# Side-chain replacements in a minibinder against an archaeal RNA-binding protein

The target is an RNA-binding protein from Archaea, or possibly one domain of it.

Target sequence: MVATQLEIKKRRPINKKEAKLFNKLLTEAHDFSFTLSAGKYETAKSRDFDVIIQKGYIFALLLGDVAHLSVRGLLTHVLETGWVQVDMGAIPFICNGANVMAAGINDVSPEISKGQFVWIRDENHHKPLGIGRALLDGKEILESKHGKAIKALHYIGDKIWEYGVKD

Starting binder sequence: SEEEKFVRDMAERSIEFMHKDDEGLMSPEKFEEFLKNGEYGWKAFFEKYFGKEPAEKLAKLFIEALREKYYEVINQ

A model of the two together, with the target as the first chain:
């Protein structure tokens, strides 16, 4: 895999209308009150989704009609919902972009729904490792113990994480 | 050190986790490619866990530990 920068286009400051929309979407996604202000955040387009940028780093992803914090965004917030927790043995695969198998998940936050975007945390320190889309609901994940549970979208050390590092 | 013990424990559990996959244990060729492709993300992970300075050394130690455990298992 080549460690090239994420290609983005049309990077610009957000306006007040966008700030209101993004705050609503992030609050809905994380059950956490967000107060992004116009002029302090930017938006841009990438190939697969749009992004919200804070201080030169990708802060959040715009995934269709929902939003979700990036791994860098998660490092600046304490969230109690929307997570799956993985075994230490699964960490190296997640940090290399692999989908998360049900066998690697040992706990989930309450009320994870199929199709929901979730963040992936380690079992030792609960640090964010990545973001993905749940392919199973929380009960199915804990009961099945086989097959893919989370489709990987973003992980620590990927192009999204690396965007802005050299700035 | 505690960081070195963590890294070695993670390597051992990662090889155990590899056995749980439907595909089974990687071939040596795929395994060596996995090591090359993973170093970047693992260095980023160790940087957040243990700080920027030790991250390179810990990533190299992790790769050594993975390789050691993998070939120990495959050569049984």
């Amino acid at each position: 895999m080549v460690a090239t920068q994420l290609e983005i286009k049309k990077r610009r400051p957000i306006n007040k209308k966008e700030a209101k929309l993004f705050n609503k979407l992030l609050t809905e996604a994380h059950d956490f009150s967000f107060t992004l202000s116009a002029g302090k955040y930017e938006t841009a387009k990438s190939r697969d989704f749009d992004v919200i940028i804070q201080k030169g780093y990708i802060f959040a992803l715009l995934l269709g009609d929902v939003a979700h914090l990036s791994v860098r965004g998660l490092l600046t917030h304490v969230l109690e919902t929307g997570w799956v927790q993985v075994d230490m043995g699964a960490i190296p695969f997640i940090c290399n972009g692999a989908n998360v198998m049900a066998a690697g998940i040992n706990d989930v936050s309450p009320e994870i729904s199929k199709g929901q975007f979730v963040w992936i945390r380690d079992e030792n320190h609960h640090k964010p490792l990545g973001i993905g889309r749940a392919l199973l609901d929380g009960k199915e994940i804990l009961e099945s113990k086989h097959g893919k549970a989370i489709k990987a979208l973003h992980y620590i050390g990927d192009k999204i994480w690396e965007y802005g590092v050299k700035d | 050190s505690e960081e070195e013990k963590f890294v070695r424990d993670m390597a051992e559990r990662s090889i155990e986790f590899m056995h749980k996959d439907d595909e089974g244990l990687m071939s040596p060729e795929k395994f060596e490619e996995f090591l090359k492709n993973g170093e970047y993300g693992w260095k980023a992970f160790f940087e957040k866990y243990f700080g920027k300075e030790p991250a390179e050394k810990l990533a190299k130690l992790f790769i050594e530990a993975l390789r050691e455990k993998y070939y120990e298992v495959i050569n049984q």

All structures and binding outcomes described here are computational predictions, and none comes from an assay.

## 1. Leucine in place of Gly38

Should leucine take the place of Gly38 in the binder's second helix, predicted recognition of the target will deteriorate sharply. The glycine only grazes the target's Asn96, and with leucine the binder cannot be placed reliably on the target. There is probably no room for a large side chain here, although no dependable structure confirms this.

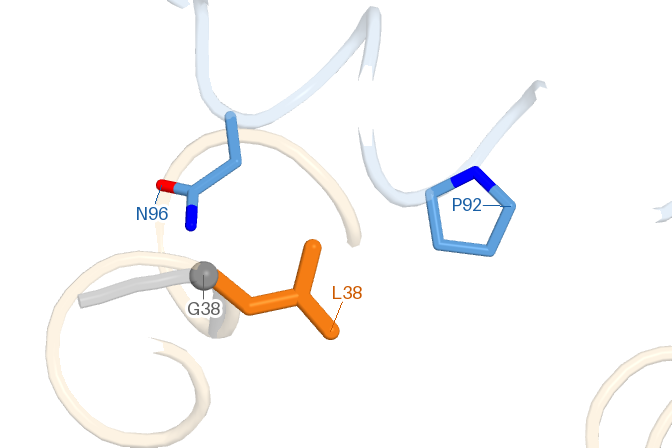
Leucine (orange) in place of the binder's Gly38 (gray), with the target's Pro92 and Asn96 (blue). Here and below, any dashes link polar atoms that lie close in one sampled model; the text counts only contacts that most of the models share.

## 2. Phenylalanine in place of Asp9

The prediction for phenylalanine in place of Asp9, in the binder's first helix, is poorer binding. The ring rests against the target's Met88, which the aspartate hardly reaches, and the binder's Tyr49 gains a hydrogen bond to the target's His125. However, the binder's Arg13 loses its packing on Met88, so the ring may displace a more useful contact.

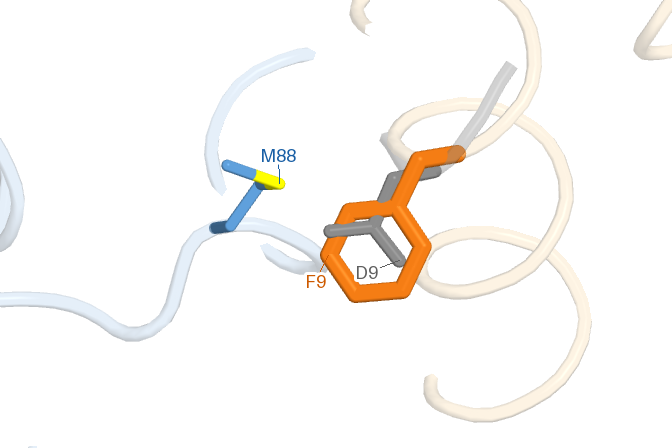
Phenylalanine in place of Asp9, beside the target's Met88.

## 3. Glutamate in place of Lys30

With glutamate in place of Lys30 in the second helix, the computed affinity of the binder for the target rises. Neither residue touches the target consistently, so contacts do not explain the gain; the reversed charge might act at a distance or within the binder. This variant becomes the best design so far.

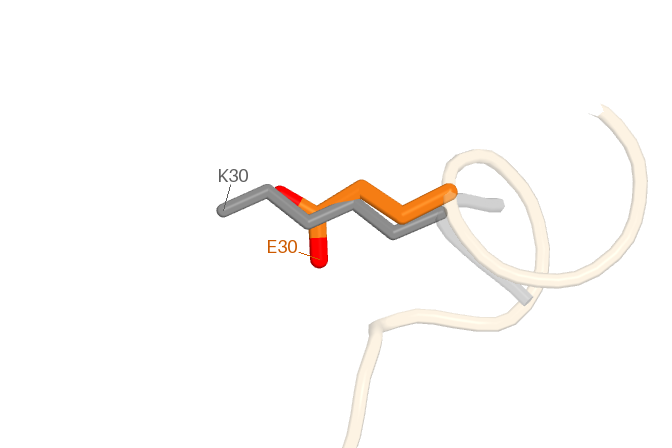
Glutamate in place of Lys30, with no target residue near enough to be drawn.

## 4. Tryptophan in place of Met18

For tryptophan in place of Met18, in the binder's first helix, modelled binding is much lower. Both side chains lie against the target's Phe93, and the variant even adds contacts elsewhere, with the target's Asn96 and Val2. The contacts leave the loss unexplained, though a rigid indole may fit beside Phe93 less easily than flexible methionine. Met18 stays.

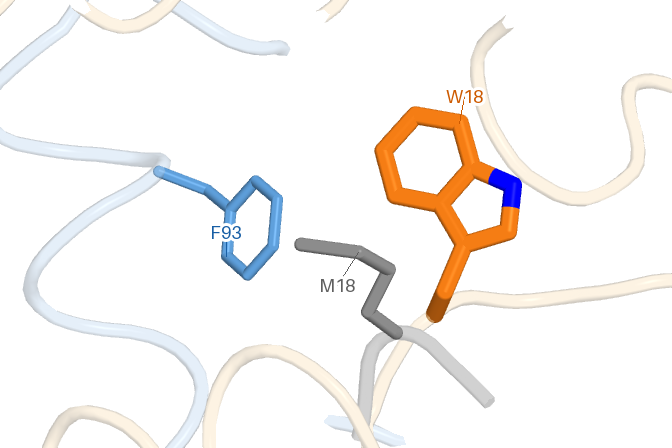
Tryptophan in place of Met18, with the target's Phe93.

## 5. Leucine in place of Asp22

The variant with leucine in place of Asp22, in the loop after the binder's first helix, is expected to bind more tightly than the best design so far. Aspartate makes no lasting contact, whereas leucine packs against the target's Phe93, and the neighbouring binder residue Asp21 now meets the target's Ala103. A nonpolar side chain presumably covers the aromatic ring better than a carboxylate, which prefers water. Leu22 is carried forward.

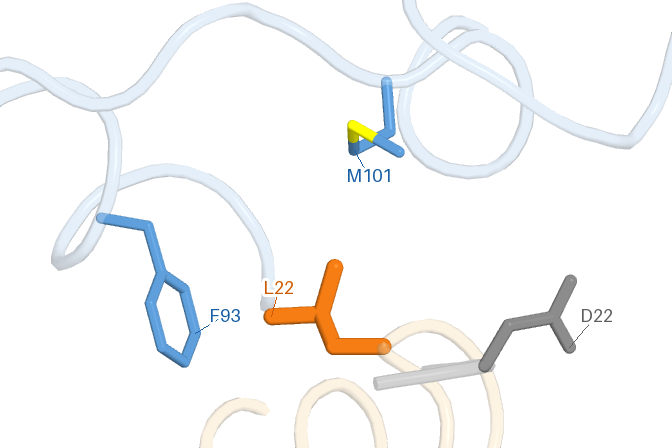
Leucine in place of Asp22, with the earlier binder superimposed on the new pose and the target's Phe93 and Met101 shown.

## 6. Glutamine in place of Tyr49

Should glutamine take the place of Tyr49 in the binder's second helix, computed recognition will deteriorate greatly. Tyrosine hydrogen-bonds to the target's Asp122 and lies against that residue, His125 and Lys127. Glutamine's hydrogen bond and packing involve His125 alone. The backbone of the binder's Lys48 gains a bond to Lys127, but the binder's Met10 leaves the target's Ile91. In this setting, the new bonds apparently cannot make up for the lost packing and the link to Asp122. The variant is set aside.

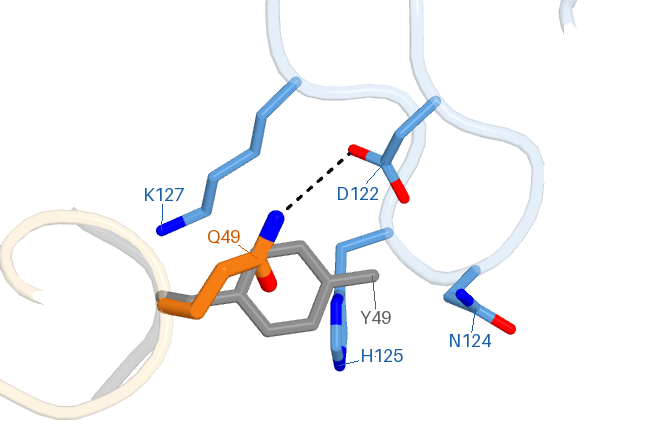
Glutamine in place of Tyr49, among the target's Asp122, Asn124, His125 and Lys127.

## 7. Valine in place of Lys48

With valine in place of Lys48 in the binder's second helix, predicted affinity rises. Both residues contact the target's Leu75, Ile156 and Trp161. Since this patch is hydrophobic, valine probably covers it without the cost of holding a charged, flexible chain there. Val48 joins Glu30 and Leu22 in the best design so far.

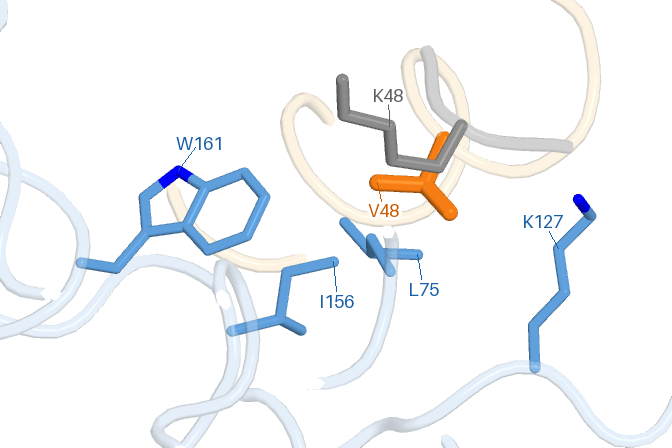
Valine in place of Lys48, with the target's Leu75, Lys127, Ile156 and Trp161.

## 8. Tyrosine in place of Met10 and asparagine in place of Tyr40

The prediction for tyrosine in place of Met10 (first helix) together with asparagine in place of Tyr40 (second helix) is poorer binding. Tyr10 keeps methionine's contacts with the target's Met88, Ile91 and Pro92. The shorter Asn40 only brushes the target's Gly157 and gives up the packing and hydrogen bond with its Glu162. The binder's Ser14 also loses its bond to the target's Gly89, and the binder's Phe17 parts from the target's Ala103. The loss cannot be assigned to either replacement alone, and neither is kept.

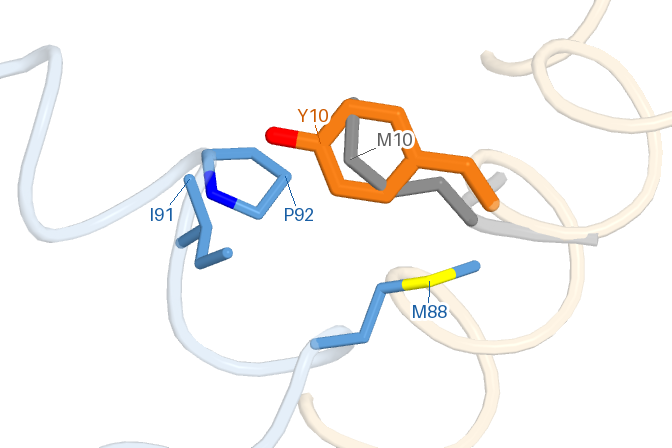
Tyrosine in place of Met10, with the target's Met88, Ile91 and Pro92.

## 9. Isoleucine in place of Trp42

For isoleucine in place of Trp42, in the binder's second helix, modelled binding is roughly steady. Isoleucine still rests on the target's Pro92 but cannot donate the indole's hydrogen bond to that residue's backbone. Elsewhere in the binder, Ser14 gains packing on the target's Gly89, Met10 leaves Pro92, and Tyr40 loses its bond to the target's Glu162. Nonpolar contact thus seems sufficient at position 42. Without a gain, Trp42 stays.

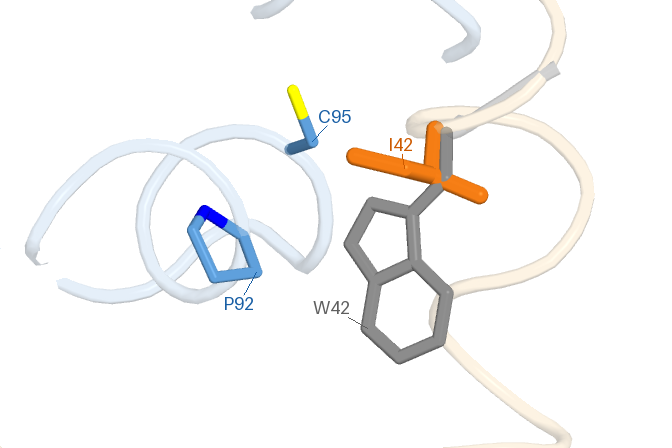
Isoleucine in place of Trp42, near the target's Pro92 and Cys95.

## 10. Glutamate in place of Arg13

The variant with glutamate in place of Arg13, in the binder's first helix, is expected to bind about as well as the best design so far. Arginine forms salt bridges with the target's Asp87 and Glu123. Glutamate loses both and brings a like charge near Glu123, while still packing against the target's Met88. These contacts would suggest a penalty; perhaps competition from water leaves the salt bridges worth little. Arg13 is retained.

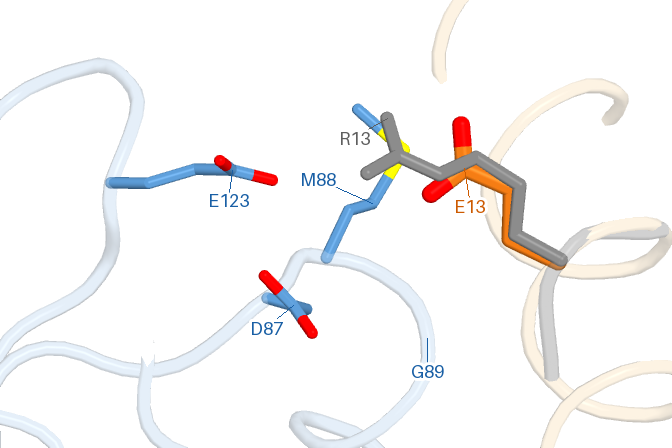
Glutamate in place of Arg13, with the target's Asp87, Met88, Gly89 and Glu123.

## 11. Serine in place of Gly41 and glutamine in place of Tyr49

Should the binder's second helix carry serine in place of Gly41 and glutamine in place of Tyr49, predicted recognition will improve. Glycine scarcely reaches the target's Cys95, Ile156 and Gly157, whereas serine packs against Cys95 and hydrogen-bonds to the backbones of Cys95 and Ile156. Gln49 lacks tyrosine's packing but bonds to both Asp122 and His125 of the target. The binder's Phe6 and Ser14 gain packing on the target's Asn124 and Gly89, respectively, and its Val48 backbone bonds to the target's Lys127.

Because Gln49 alone fares so poorly in variant 6, serine is the likelier source of the gain. However, serine is not tested alone, and position 48 has also changed since that comparison. Both replacements are carried forward.

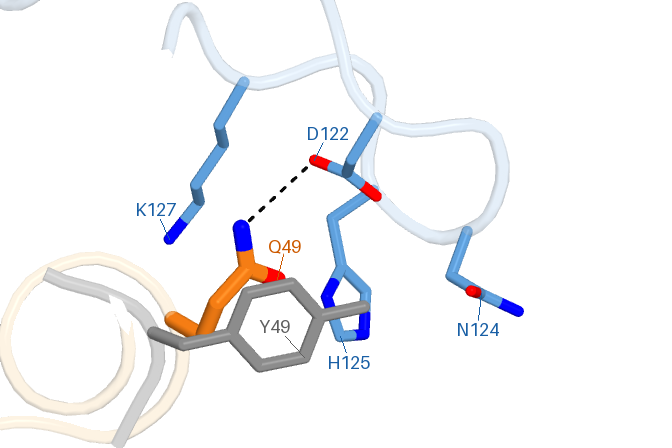
Glutamine in place of Tyr49 in the double variant, with the target's Asp122, Asn124, His125 and Lys127.

## 12. Lysine in place of Ser14

With lysine in place of Ser14 in the binder's first helix, computed affinity falls steeply. Serine sits against the target's Gly89 and Pro92 and hydrogen-bonds to the Gly89 backbone. Lysine loses Gly89 and lies along the target's Pro92 and Phe93, while the binder's Met26 also meets Phe93. The likely costs are the lost bond and a long, charged chain in a tight, largely nonpolar site. Ser14 stays.

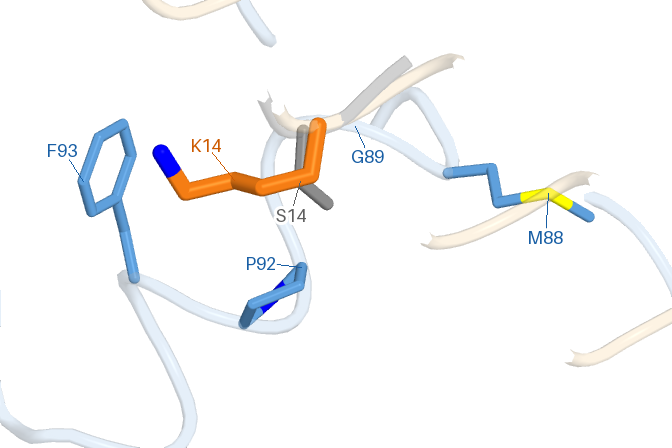
Lysine in place of Ser14, with the target's Met88, Gly89, Pro92 and Phe93.

## 13. Glutamate in place of Tyr40

For glutamate in place of the binder's Tyr40, predicted binding is essentially steady. Tyrosine lies against the target's Gly157 and Glu162 and hydrogen-bonds to the latter, while glutamate holds no stable contact. Those interactions therefore appear dispensable, which casts some suspicion on Tyr10 in variant 8 without isolating it. The best design so far is unchanged.

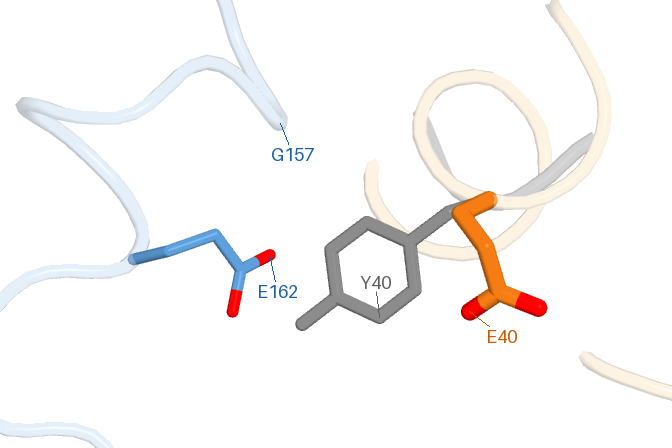
Glutamate in place of Tyr40, with the target's Gly157 and Glu162.

## 14. Arginine in place of Tyr40

The variant with arginine in place of the binder's Tyr40 is expected to bind about as well as the best design so far. Arginine touches the target's Glu162 without forming a salt bridge, and tyrosine's hydrogen bond and its contact with the target's Gly157 disappear. Since either charge is tolerated, electrostatics seems to matter little here. Arginine is not adopted.

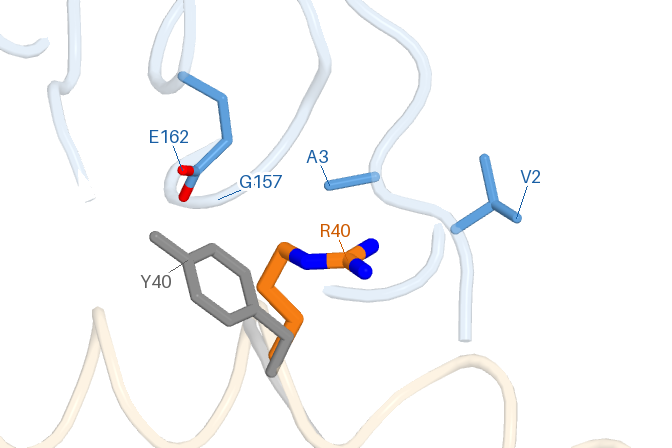
Arginine in place of Tyr40, with the target's Val2, Ala3, Gly157 and Glu162.

## 15. Tryptophan in place of Phe50

Should tryptophan take the place of Phe50 in the binder's second helix, modelled recognition will continue largely unaltered. Either ring leans on the target's His125, and in the variant the binder's Gln49 packs there too. The larger ring finds no new partner, which may be why it adds nothing. Phe50 remains.

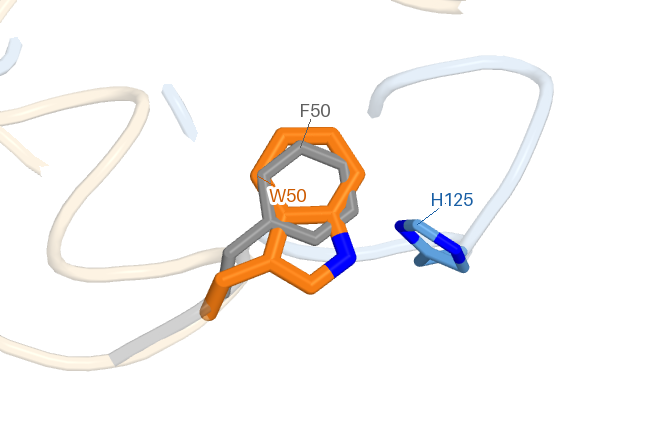
Tryptophan in place of Phe50, beside the target's His125.

## 16. Leucine in place of Ser14 and tyrosine in place of Phe62

The prediction for leucine in place of Ser14 together with tyrosine in place of Phe62, the latter in the binder's third helix, is poorer binding. Tyr62 keeps phenylalanine's contact with the target's Pro92. Leu14, like lysine before it, loses the target's Gly89 and lies against its Pro92 and Phe93, and the binder's Met26 again reaches Phe93. The resemblance points to bulk and the missing hydrogen bond at position 14, although Tyr62 may contribute. Neither replacement is kept.

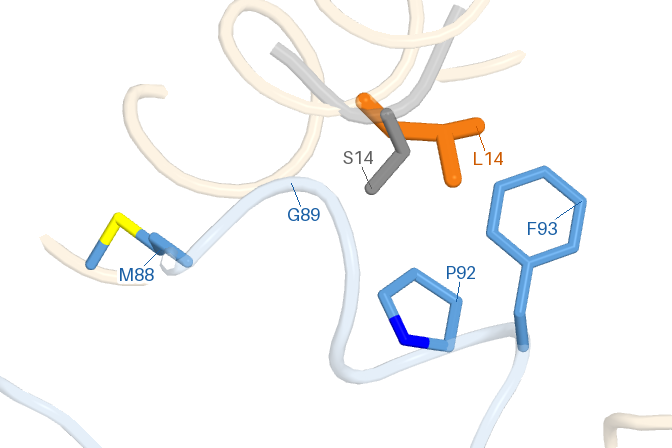
Leucine in place of Ser14, with the target's Met88, Gly89, Pro92 and Phe93.

## 17. Histidine in place of Tyr40

With histidine in place of the binder's Tyr40, computed affinity stays about where it was. Histidine, also a polar ring, reproduces the packing on the target's Gly157 and Glu162 and the hydrogen bond to Glu162. Keeping these contacts gives much the same outcome as losing them, consistent with a permissive position. Tyr40 stays.

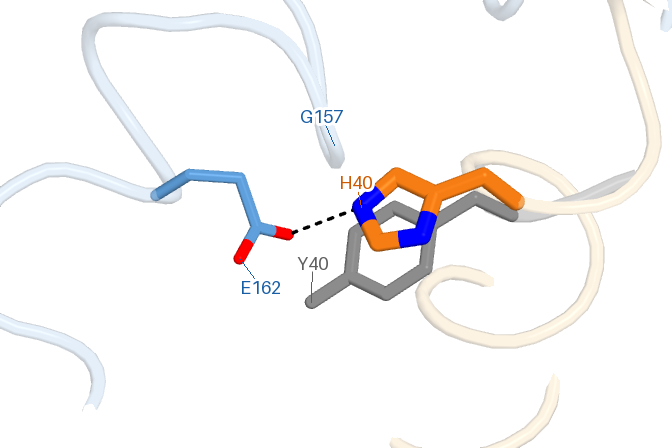
Histidine in place of Tyr40, with the target's Gly157 and Glu162.

## 18. Glutamine in place of Asp9

For glutamine in place of Asp9 in the binder's first helix, predicted binding is about steady. Glutamine makes fuller contact with the target's Met88 than aspartate does and, unlike phenylalanine, leaves the packing of the binder's Arg13 intact. Extra contact with Met88 from this position seems to offer little, and Asp9 is retained.

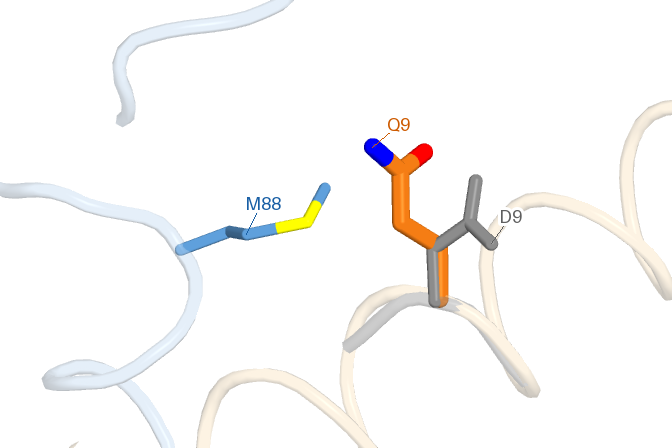
Glutamine in place of Asp9, beside the target's Met88.

## The resulting design and the target's preferences

The best design overall is variant 11, which carries Leu22, Glu30, Ser41, Val48 and Gln49. It is predicted to bind far better than the starting design, and its interface is modelled with confidence.

Final binder sequence: SEEEKFVRDMAERSIEFMHKDLEGLMSPEEFEEFLKNGEYSWKAFFEVQFGKEPAEKLAKLFIEALREKYYEVINQ

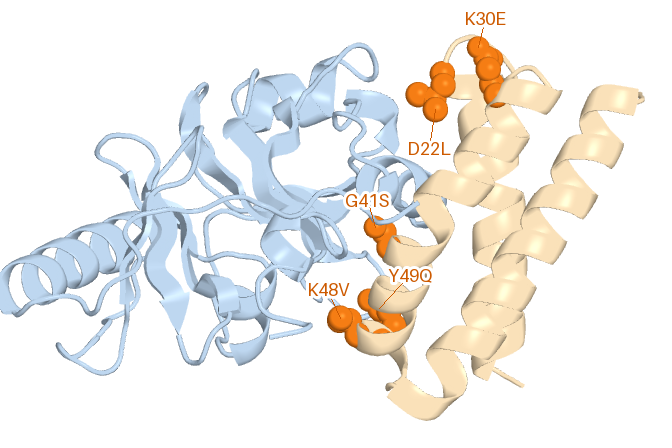
The whole final complex, with the target in pale blue, the binder in pale orange and the side chains that differ from the start as orange spheres.

The predictions favor nonpolar cover for the target's helical stretch from Met88 to Cys95, supplied by the binder's Phe6, Met10, Phe17, Met18, Phe34, Trp42, Phe45 and Phe62, although several of these are never varied. They reward extending that cover with aliphatic residues in place of charged ones: leucine at position 22 against the target's Phe93, and valine at position 48 against its Leu75, Ile156 and Trp161.

Where the binder approaches the target's backbone, the predictions favor small hydrogen-bonding side chains, namely Ser14 and probably Ser41. The binder's Gln49, bonded to the target's Asp122 and His125, is favored only in the design that also has Ser41 and Val48; without them, tyrosine does much better. The binder's Glu30 is preferred despite making no steady contact.

Binder positions 13, 40, 42 and 50 tolerate the single replacements tried, even when salt bridges or hydrogen bonds are lost. What the predictions chiefly disfavor is added bulk at particular binder sites: leucine at position 38, tryptophan at 18, a large side chain at 14 and, less severely, phenylalanine at 9.